# Substitutions in a minibinder against an initiator Rep protein

The target is the Initiator Rep protein WH1 domain-containing protein from Lachnospiraceae.

Target sequence: MEKVEIQITKGLTEETTEEITLLGHILENADGLKVFSELINHVISENAESILLEKKKLLAILQVEEDDLDEMMKKIIEDIIRSQIEIIEKEHKKTGFKIVSIFEMVTYDPEEGLTIQVTRAVKPYLKNLI

Starting binder sequence: GLRVPPDASEEEMRRILERALRERGISPSELRIKGVKKLKDGNVRVIFDTGEPNFIFLFNPKSERAQKVLEVVVDILEEKVRRAQ

Predicted starting complex, target first:
Amino acid sequence: MEKVEIQITKGLTEETTEEITLLGHILENADGLKVFSELINHVISENAESILLEKKKLLAILQVEEDDLDEMMKKIIEDIIRSQIEIIEKEHKKTGFKIVSIFEMVTYDPEEGLTIQVTRAVKPYLKNLI
Amino acid sequence: GLRVPPDASEEEMRRILERALRERGISPSELRIKGVKKLKDGNVRVIFDTGEPNFIFLFNPKSERAQKVLEVVVDILEEKVRRAQ
Repeated sequence: MEKVEIQITKGLTEETTEEITLLGHILENADGLKVFSELINHVISENAESILLEKKKLLAILQVEEDDLDEMMKKIIEDIIRSQIEIIEKEHKKTGFKIVSIFEMVTYDPEEGLTIQVTRAVKPYLKNLI
Repeated sequence: GLRVPPDASEEEMRRILERALRERGISPSELRIKGVKKLKDGNVRVIFDTGEPNFIFLFNPKSERAQKVLEVVVDILEEKVRRAQ
């Protein structure tokens, strides 16, 4: 079984650590990861809850022709909506555990592009992820 | 592009990754390879030191799909380094 995982460790003291792991299938496809990274960068830079990546932007990111985009986006949408982070918080020998979906909504319109809405609870963790 | 041969030693894999960073103009003070470990299941774990926190990437080097993802991960980390400046 092919396995790809990203984990980020923050606060390297023995008393306090926060480990963030990206879950889901977004890491199994380079194209999906490129779109994901672009989405997250926009959320961070614009401090936004909702992002539109226009069709022309998607074509540039993926370097594909318009005729191929819709088919590629079917898989990418599925991977994006299923992406989650696992947060393990260790404090004073106690371990907390959370799993949070990154996106509340993912919509693709063949004429306009990709629209997402970020789960508000996940925003504080995104800058450490990407 | 960037490719880590599956049969390379941990040290050789480390050198390949370090070269890839150097070719991108990334100094060791900005981003360096903290460790490379070949696991018993055939996966490879790479620890990138971005200052704080560590960025840990686990992948199967026998998978060409995973090799392409590795290159995108390095691209993402490069961009992260650039944003921090």

All structures and binding outcomes described here are computational predictions, not measurements.

## P53Y

Binder P53 lies in a loop against target I8 and K10. With P53Y, the binder is expected to bind about as tightly as the starting design. Tyrosine meets the same residues, while binder V69 loses contact with target N29. The larger ring apparently fits but adds little, and is not kept.

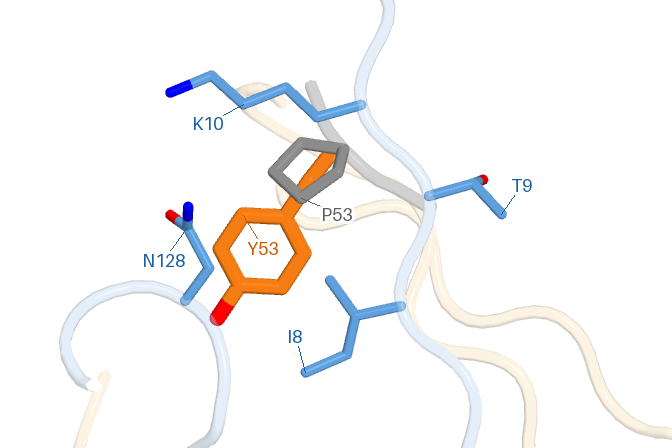
P53Y near target I8, T9, K10 and N128, with the old side chain gray, the new one orange and target residues blue. Each close-up shows one of several predicted models, with close polar atoms joined by dashes; a bond that most other predictions lack is treated as absent in the text.

## N54S + V69W + V72Y + I76W

Binder N54, in strand 3, pairs its backbone with target T9. Along binder helix 2, V69 touches target N29 and A30; V72 touches A30, L33 and K34; and I76 touches L33, S37 and I130. The prediction is that this mutant may well bind far less tightly than the starting design. No reliable bound arrangement emerges. Three bulky aromatics could overcrowd the helix face, although their effects cannot be separated.

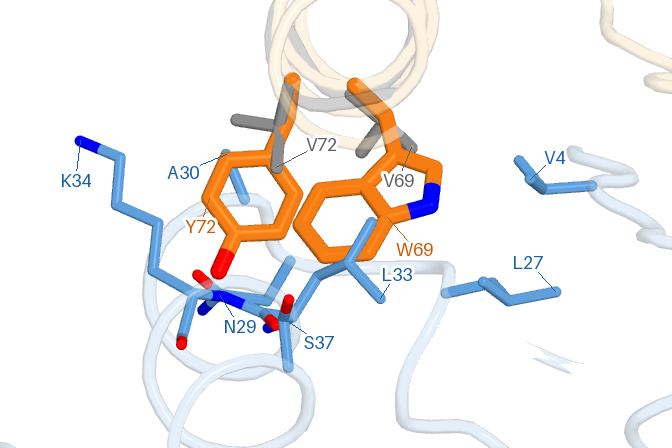
V69W and V72Y, overlaid on the earlier pose, near target A30, L33 and K34.

## N54S + F55H + R65V + V69M

Binder N54 pairs with target T9, F55 rests on target I6 and I8, and V69 on target N29 and A30. In helix 2, binder R65 forms a salt bridge with target E2 and touches E28. With these substitutions, the modelled association seems to deteriorate sharply. The binder's placement becomes uncertain, perhaps because a hydrophobic contact and a charge pair are disturbed together.

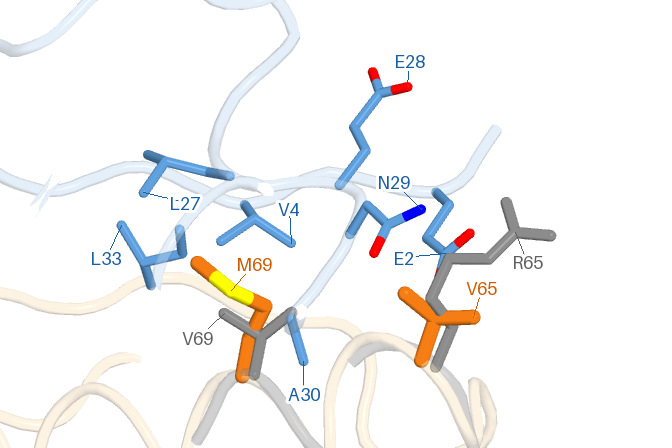
V69M and R65V, overlaid on the earlier pose, near target E2, E28, N29 and A30.

## F57G + S63N

Binder F57, in strand 3, lies against target V4 and I6, and binder loop residue S63 hydrogen-bonds to target E2. The pair is of interest because it is predicted to impair binding. The new contacts cannot be assigned with confidence. Glycine removes a hydrophobic ring and generally destabilizes strands, but S63N may also contribute.

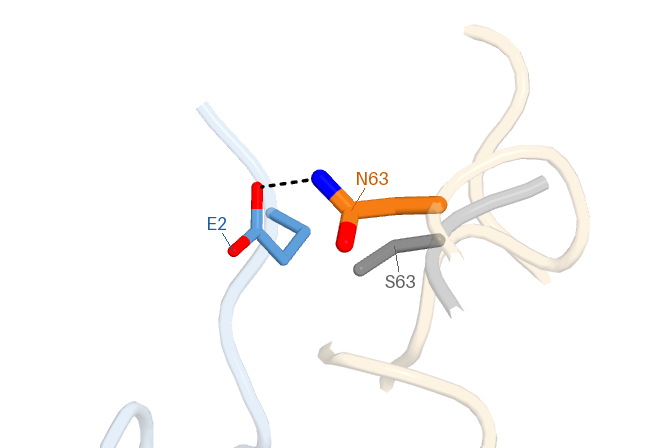
S63N beside target E2.

## R65D

This substitution reverses the charge of binder R65, which pairs with target E2 and touches E28. Its computed effect is to reduce binding. Aspartate makes no lasting target contact, binder S63 loses its hydrogen bond to target E2, and binder V69 leaves target N29. Repulsion from the target glutamates is a likely cause.

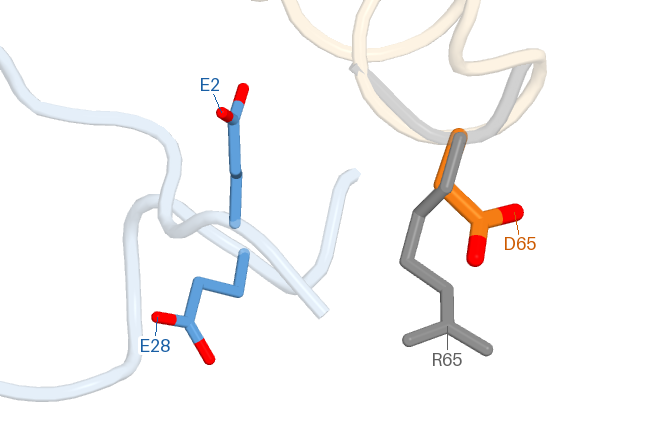
R65D near target E2 and E28.

## I76M

Binder I76, in helix 2, sits against target L33, S37 and I130. With I76M, the binder is expected to bind more tightly, and this mutant becomes the best design so far. Methionine keeps the same partners, and binder K80 gains contact with target I130. A flexible, unbranched side chain may let the helix settle closer to the target's C-terminal end.

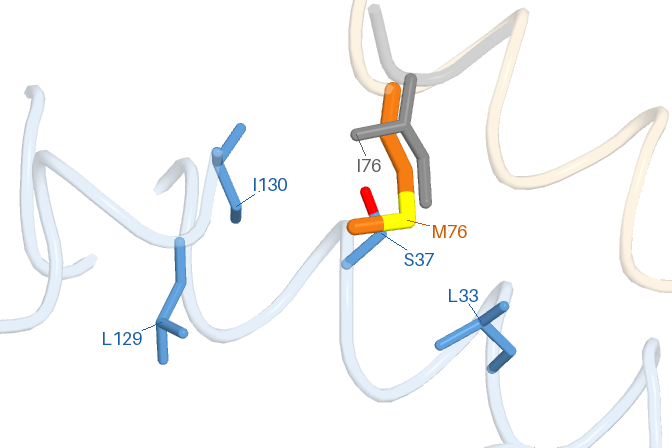
I76M among target L33, S37, L129 and I130.

## K80T

In the I76M design, binder K80 extends from helix 2 to touch target I130 and hydrogen-bond to the backbone of K127 and I130. Taken alone, K80T may well leave predicted binding far weaker than in the best design so far. Threonine still touches I130 but loses the hydrogen bonds, probably because it is too short to reach.

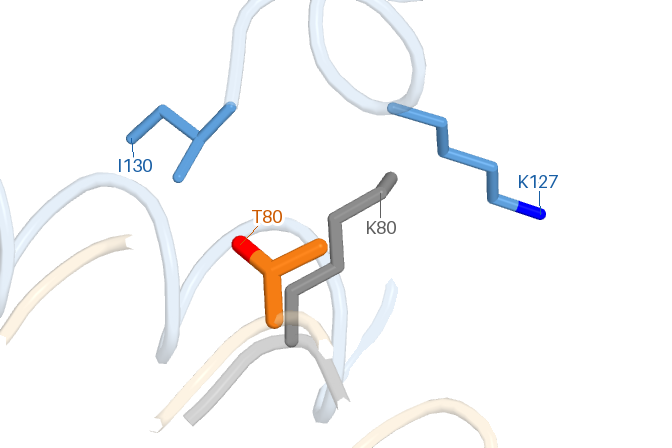
K80T near target K127 and I130.

## F55P + F59L + A66V + E79S

Binder F55 rests on target I6 and I8. Binder F59 in strand 3, and A66 and E79 in helix 2, only graze target K3, V4 and N41, respectively. With these substitutions, the computed association seems to deteriorate greatly, and no dependable complex is found. Proline is a plausible cause, since it removes both the aromatic ring and a backbone NH from the strand, but it is not tested alone.

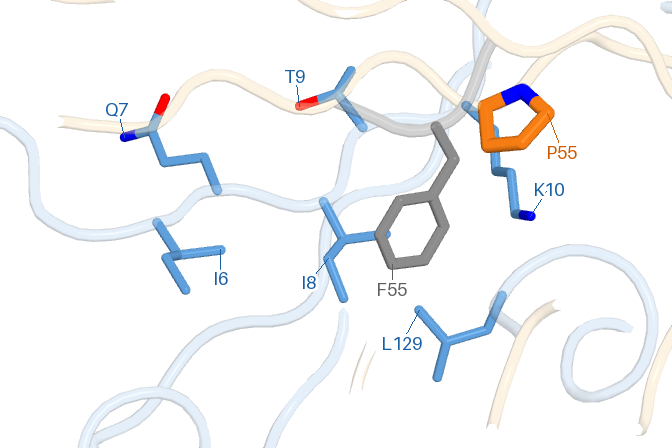
F55P near target I6, Q7, I8 and L129.

## S63V

Binder S63 hydrogen-bonds to target E2 from the loop before helix 2. S63V merits attention because it is predicted to impair binding. Valine holds no stable target contact, binder L58 loses target K3, and binder K80 loses its bond to target K127. The serine hydroxyl probably suits the glutamate better than a nonpolar group does.

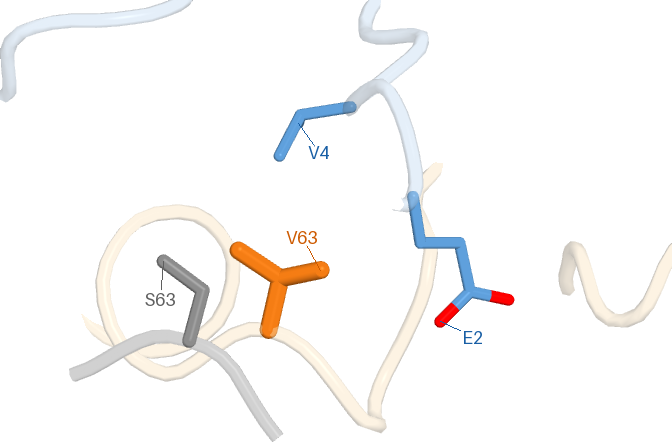
S63V near target E2 and V4.

## L58N + K80Y

Binder L58, in strand 3, touches target K3 and E5 and pairs with the E5 backbone, while binder K80 bonds to the backbone of target K127 and I130. In essence, the pair reduces predicted binding. N58 only brushes target V4 and E5, Y80 touches I130 without the hydrogen bonds, and binder F55 shifts from target I6 to I130. Both strand and helix appear less well anchored.

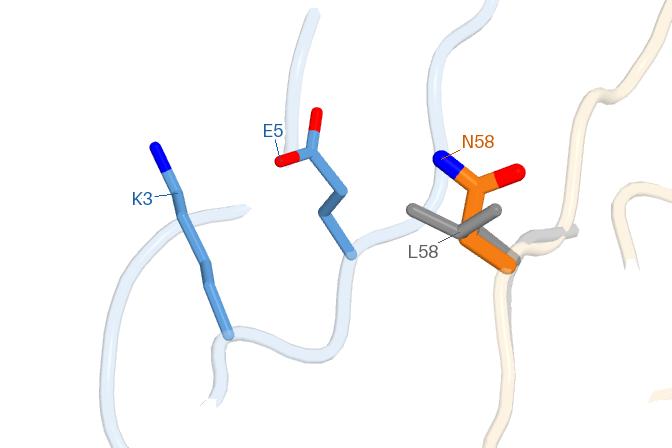
L58N near target K3 and E5.

## E52S + F57M + R65V + K80I

Binder loop residue E52 touches target K10, and F57 covers target V4 and I6. Binder R65 pairs with target E2, and K80 bonds to target K127 and I130. With these substitutions, the binder is expected to bind less tightly. S52 and M57 make only marginal contacts. V65 still touches target E28 and I80 touches I130, but the salt bridge and hydrogen bonds are gone. These losses presumably outweigh a new contact between binder V69 and target V4.

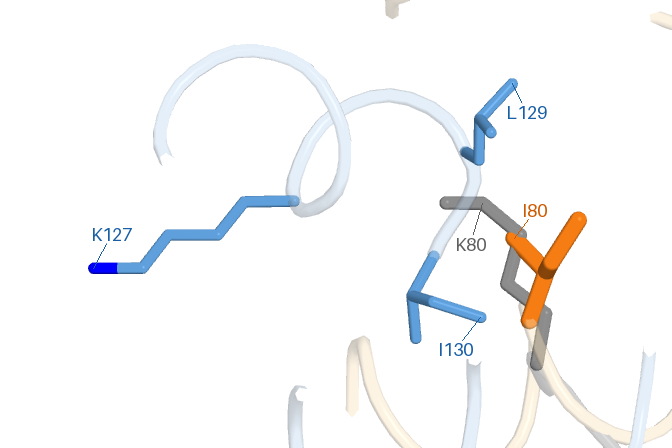
K80I near target K127, L129 and I130.

## L58F + F59I + V72A + K80E

Binder L58 lies along target K3 and E5, F59 grazes K3, V72 meets target A30, L33 and K34, and K80 bonds to target K127 and I130. As modelled, this mutant may well bind far less tightly than the best design so far. Its position on the target is unresolved. Alanine offers less hydrophobic surface and glutamate cannot donate lysine's hydrogen bonds, so either could contribute.

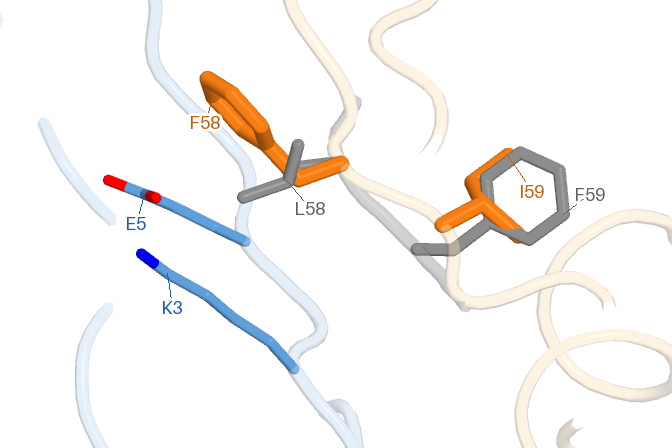
L58F and F59I, overlaid on the earlier pose, near target K3 and E5.

## E52Q

Binder E52 leans on target K10 from its loop. With E52Q, the predicted association seems to hold. Glutamine has no persistent target contact, which suggests that the K10 contact matters little. The I76M design remains the best so far.

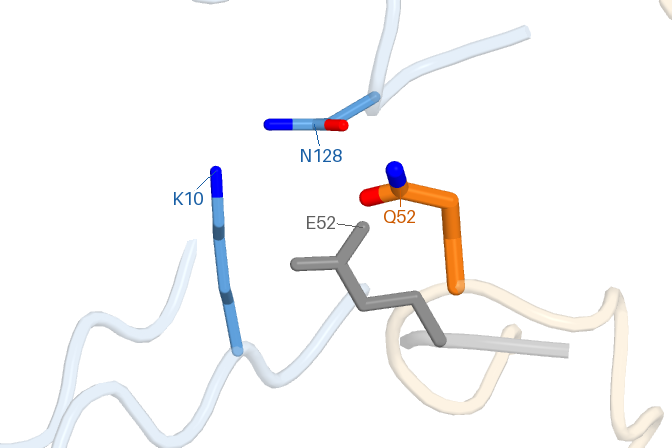
E52Q near target K10 and N128.

## F55Q + F59R + R65L + K68E

Binder F55 covers target I6 and I8, and R65 engages target E2 and E28. Binder F59 and helix 2 residue K68 just reach target K3 and A30, respectively. The combination is notable because it is predicted to impair binding severely. No trustworthy pose results. A polar glutamine facing the isoleucines, together with the loss of arginine's charge near E2, may account for this.

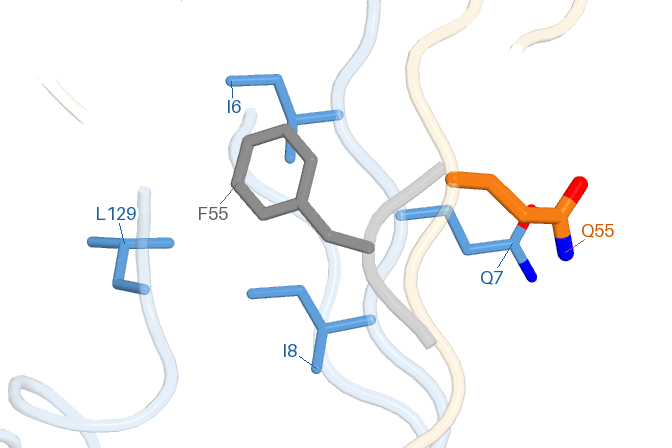
F55Q near target I6, Q7, I8 and L129.

## P53V + L58T + R65K + K80R

Binder P53 touches target I8 and K10, L58 lies along target K3 and E5, R65 pairs with target E2, and K80 bonds to target K127 and I130. The net effect is to boost predicted binding, and all four substitutions join I76M in the best design so far.

V53 keeps proline's partners, and R80 keeps lysine's hydrogen bonds. T58 retains the backbone pairing with target E5 but not leucine's packing, while K65 loses the salt bridge and only skims target E28. These contacts do not explain the gain. Threonine's preference for strands or arginine's broader hydrogen-bonding group might help, but neither substitution is isolated.

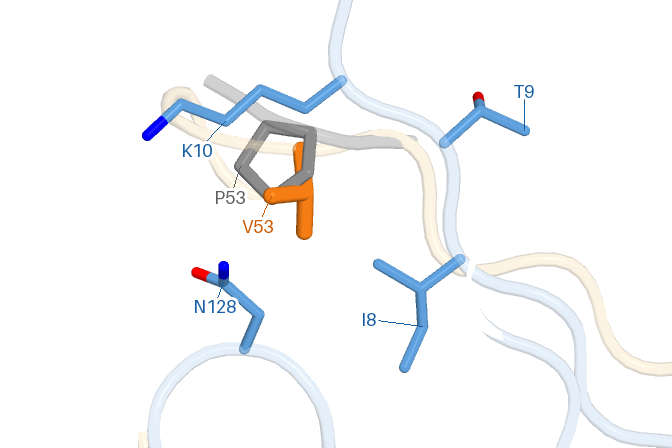
P53V near target I8, T9, K10 and N128.

## V69Y

Binder V69, in helix 2, now sits against target L27, N29 and A30. With V69Y, the binder is expected to bind far less tightly. Tyrosine adds contacts with target V4 and L33 and hydrogen-bonds to the target backbone from L27 to A30, while binder V72 loses target A30. The added contacts may reflect crowding, with the ring displacing the helix.

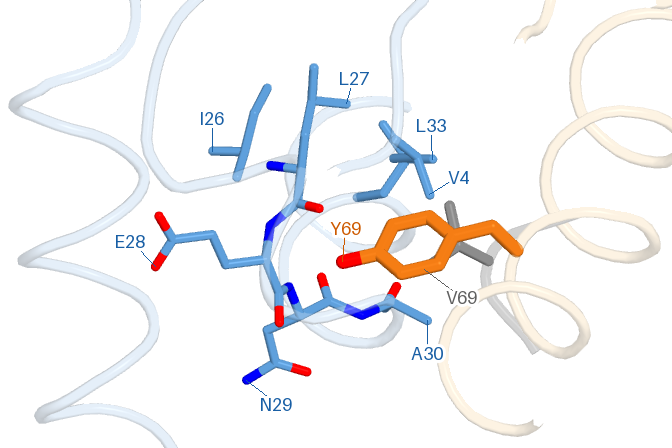
V69Y among target V4, L27, N29, A30 and L33.

## R3Y + A66G

Neither binder R3, in a loop, nor A66, in helix 2, has a consistent target contact at this stage. According to the prediction, this mutant may well bind more tightly than the best design so far, and both substitutions are carried forward. Neither new residue engages the target, but binder R83 gains target I44, while binder V53 and V69 lose target K10 and N29, respectively. A small repositioning of the helix is possible, though the cause remains unclear.

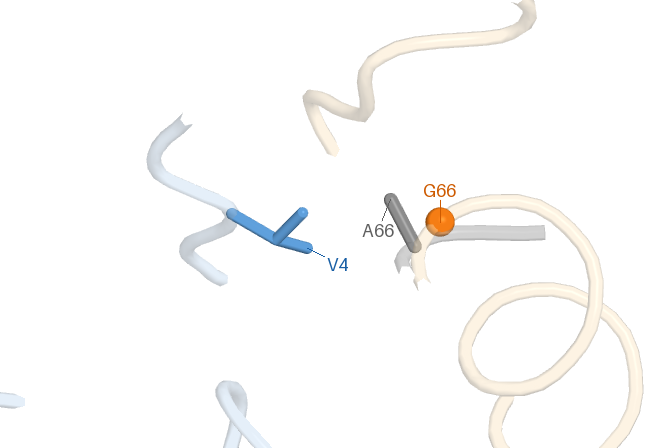
A66G near target V4.

## R45Y + E52F + G66L + M76W

Binder R45, in strand 2, and G66 lack stable target contacts. Binder E52 grazes target K10, and M76 rests on target L33, S37 and I130. With these substitutions, the modelled association seems to deteriorate greatly, and the binder cannot be placed reliably. Tryptophan may be too large for position 76, although both mutants containing it carry other substitutions.

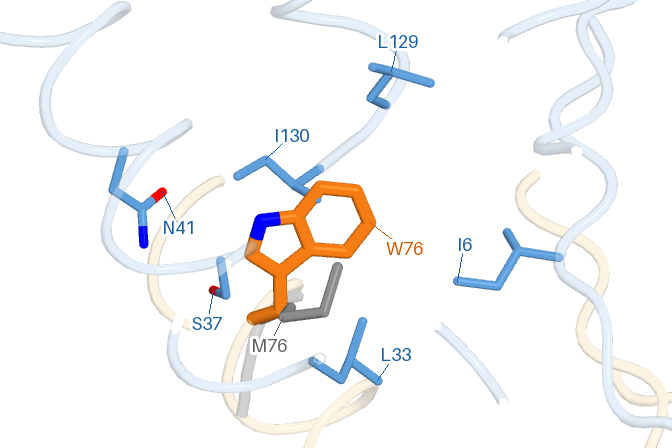
M76W, overlaid on the earlier pose, near target L33, S37, N41 and I130.

## V69M

In the best design so far, binder V69 touches target L27 and A30. V69M is informative because it is predicted to impair binding greatly. Methionine keeps those partners and adds target L33, and binder V53 regains target K10. As with tyrosine, a larger side chain reaches further yet fares worse, suggesting that this site has little spare room.

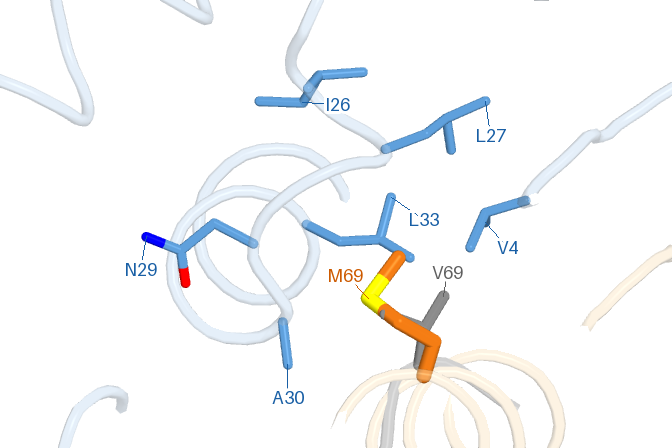
V69M among target V4, L27, A30 and L33.

## The final design and what the predictions favor

The best design overall is R3Y + P53V + L58T + R65K + A66G + I76M + K80R. Its interface is modelled with confidence, and it is predicted to bind far better than the starting design.

Final binder sequence: GLYVPPDASEEEMRRILERALRERGISPSELRIKGVKKLKDGNVRVIFDTGEVNFIFTFNPKSEKGQKVLEVVVDMLEERVRRAQ

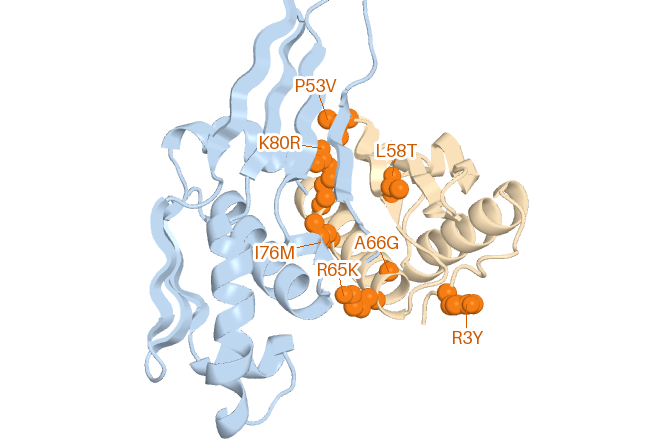
The final complex, with the target pale blue, the binder pale orange and side chains that differ from the start as orange spheres.

The predictions favor a binder that lays a strand along target V4 to T9 and a helix across target L27, A30, L33 and I130. On the strand, they favor hydrophobic rings at binder F55 and F57, facing target I6 and V4, although these are replaced only in combinations. Binder position 58 accepts threonine, and loop positions 52 and 53 tolerate some variation.

On the helix, the predictions favor compact valines at binder positions 69 and 72, a flexible methionine at 76, and a long, positively charged hydrogen-bond donor at 80 for the backbone of target K127 and I130. Binder R83 extends this patch to target N41 and I44. Near target E2 and E28, they favor serine at binder position 63 and a basic residue at 65, though the salt bridge itself appears dispensable.

They disfavor larger side chains at binder position 69, an acid at 65, valine at 63 and loss of the hydrogen bonds at 80. With less certainty, they also disfavor proline, glycine or polar replacements for F55 and F57, and bulky aromatics at 72 and 76.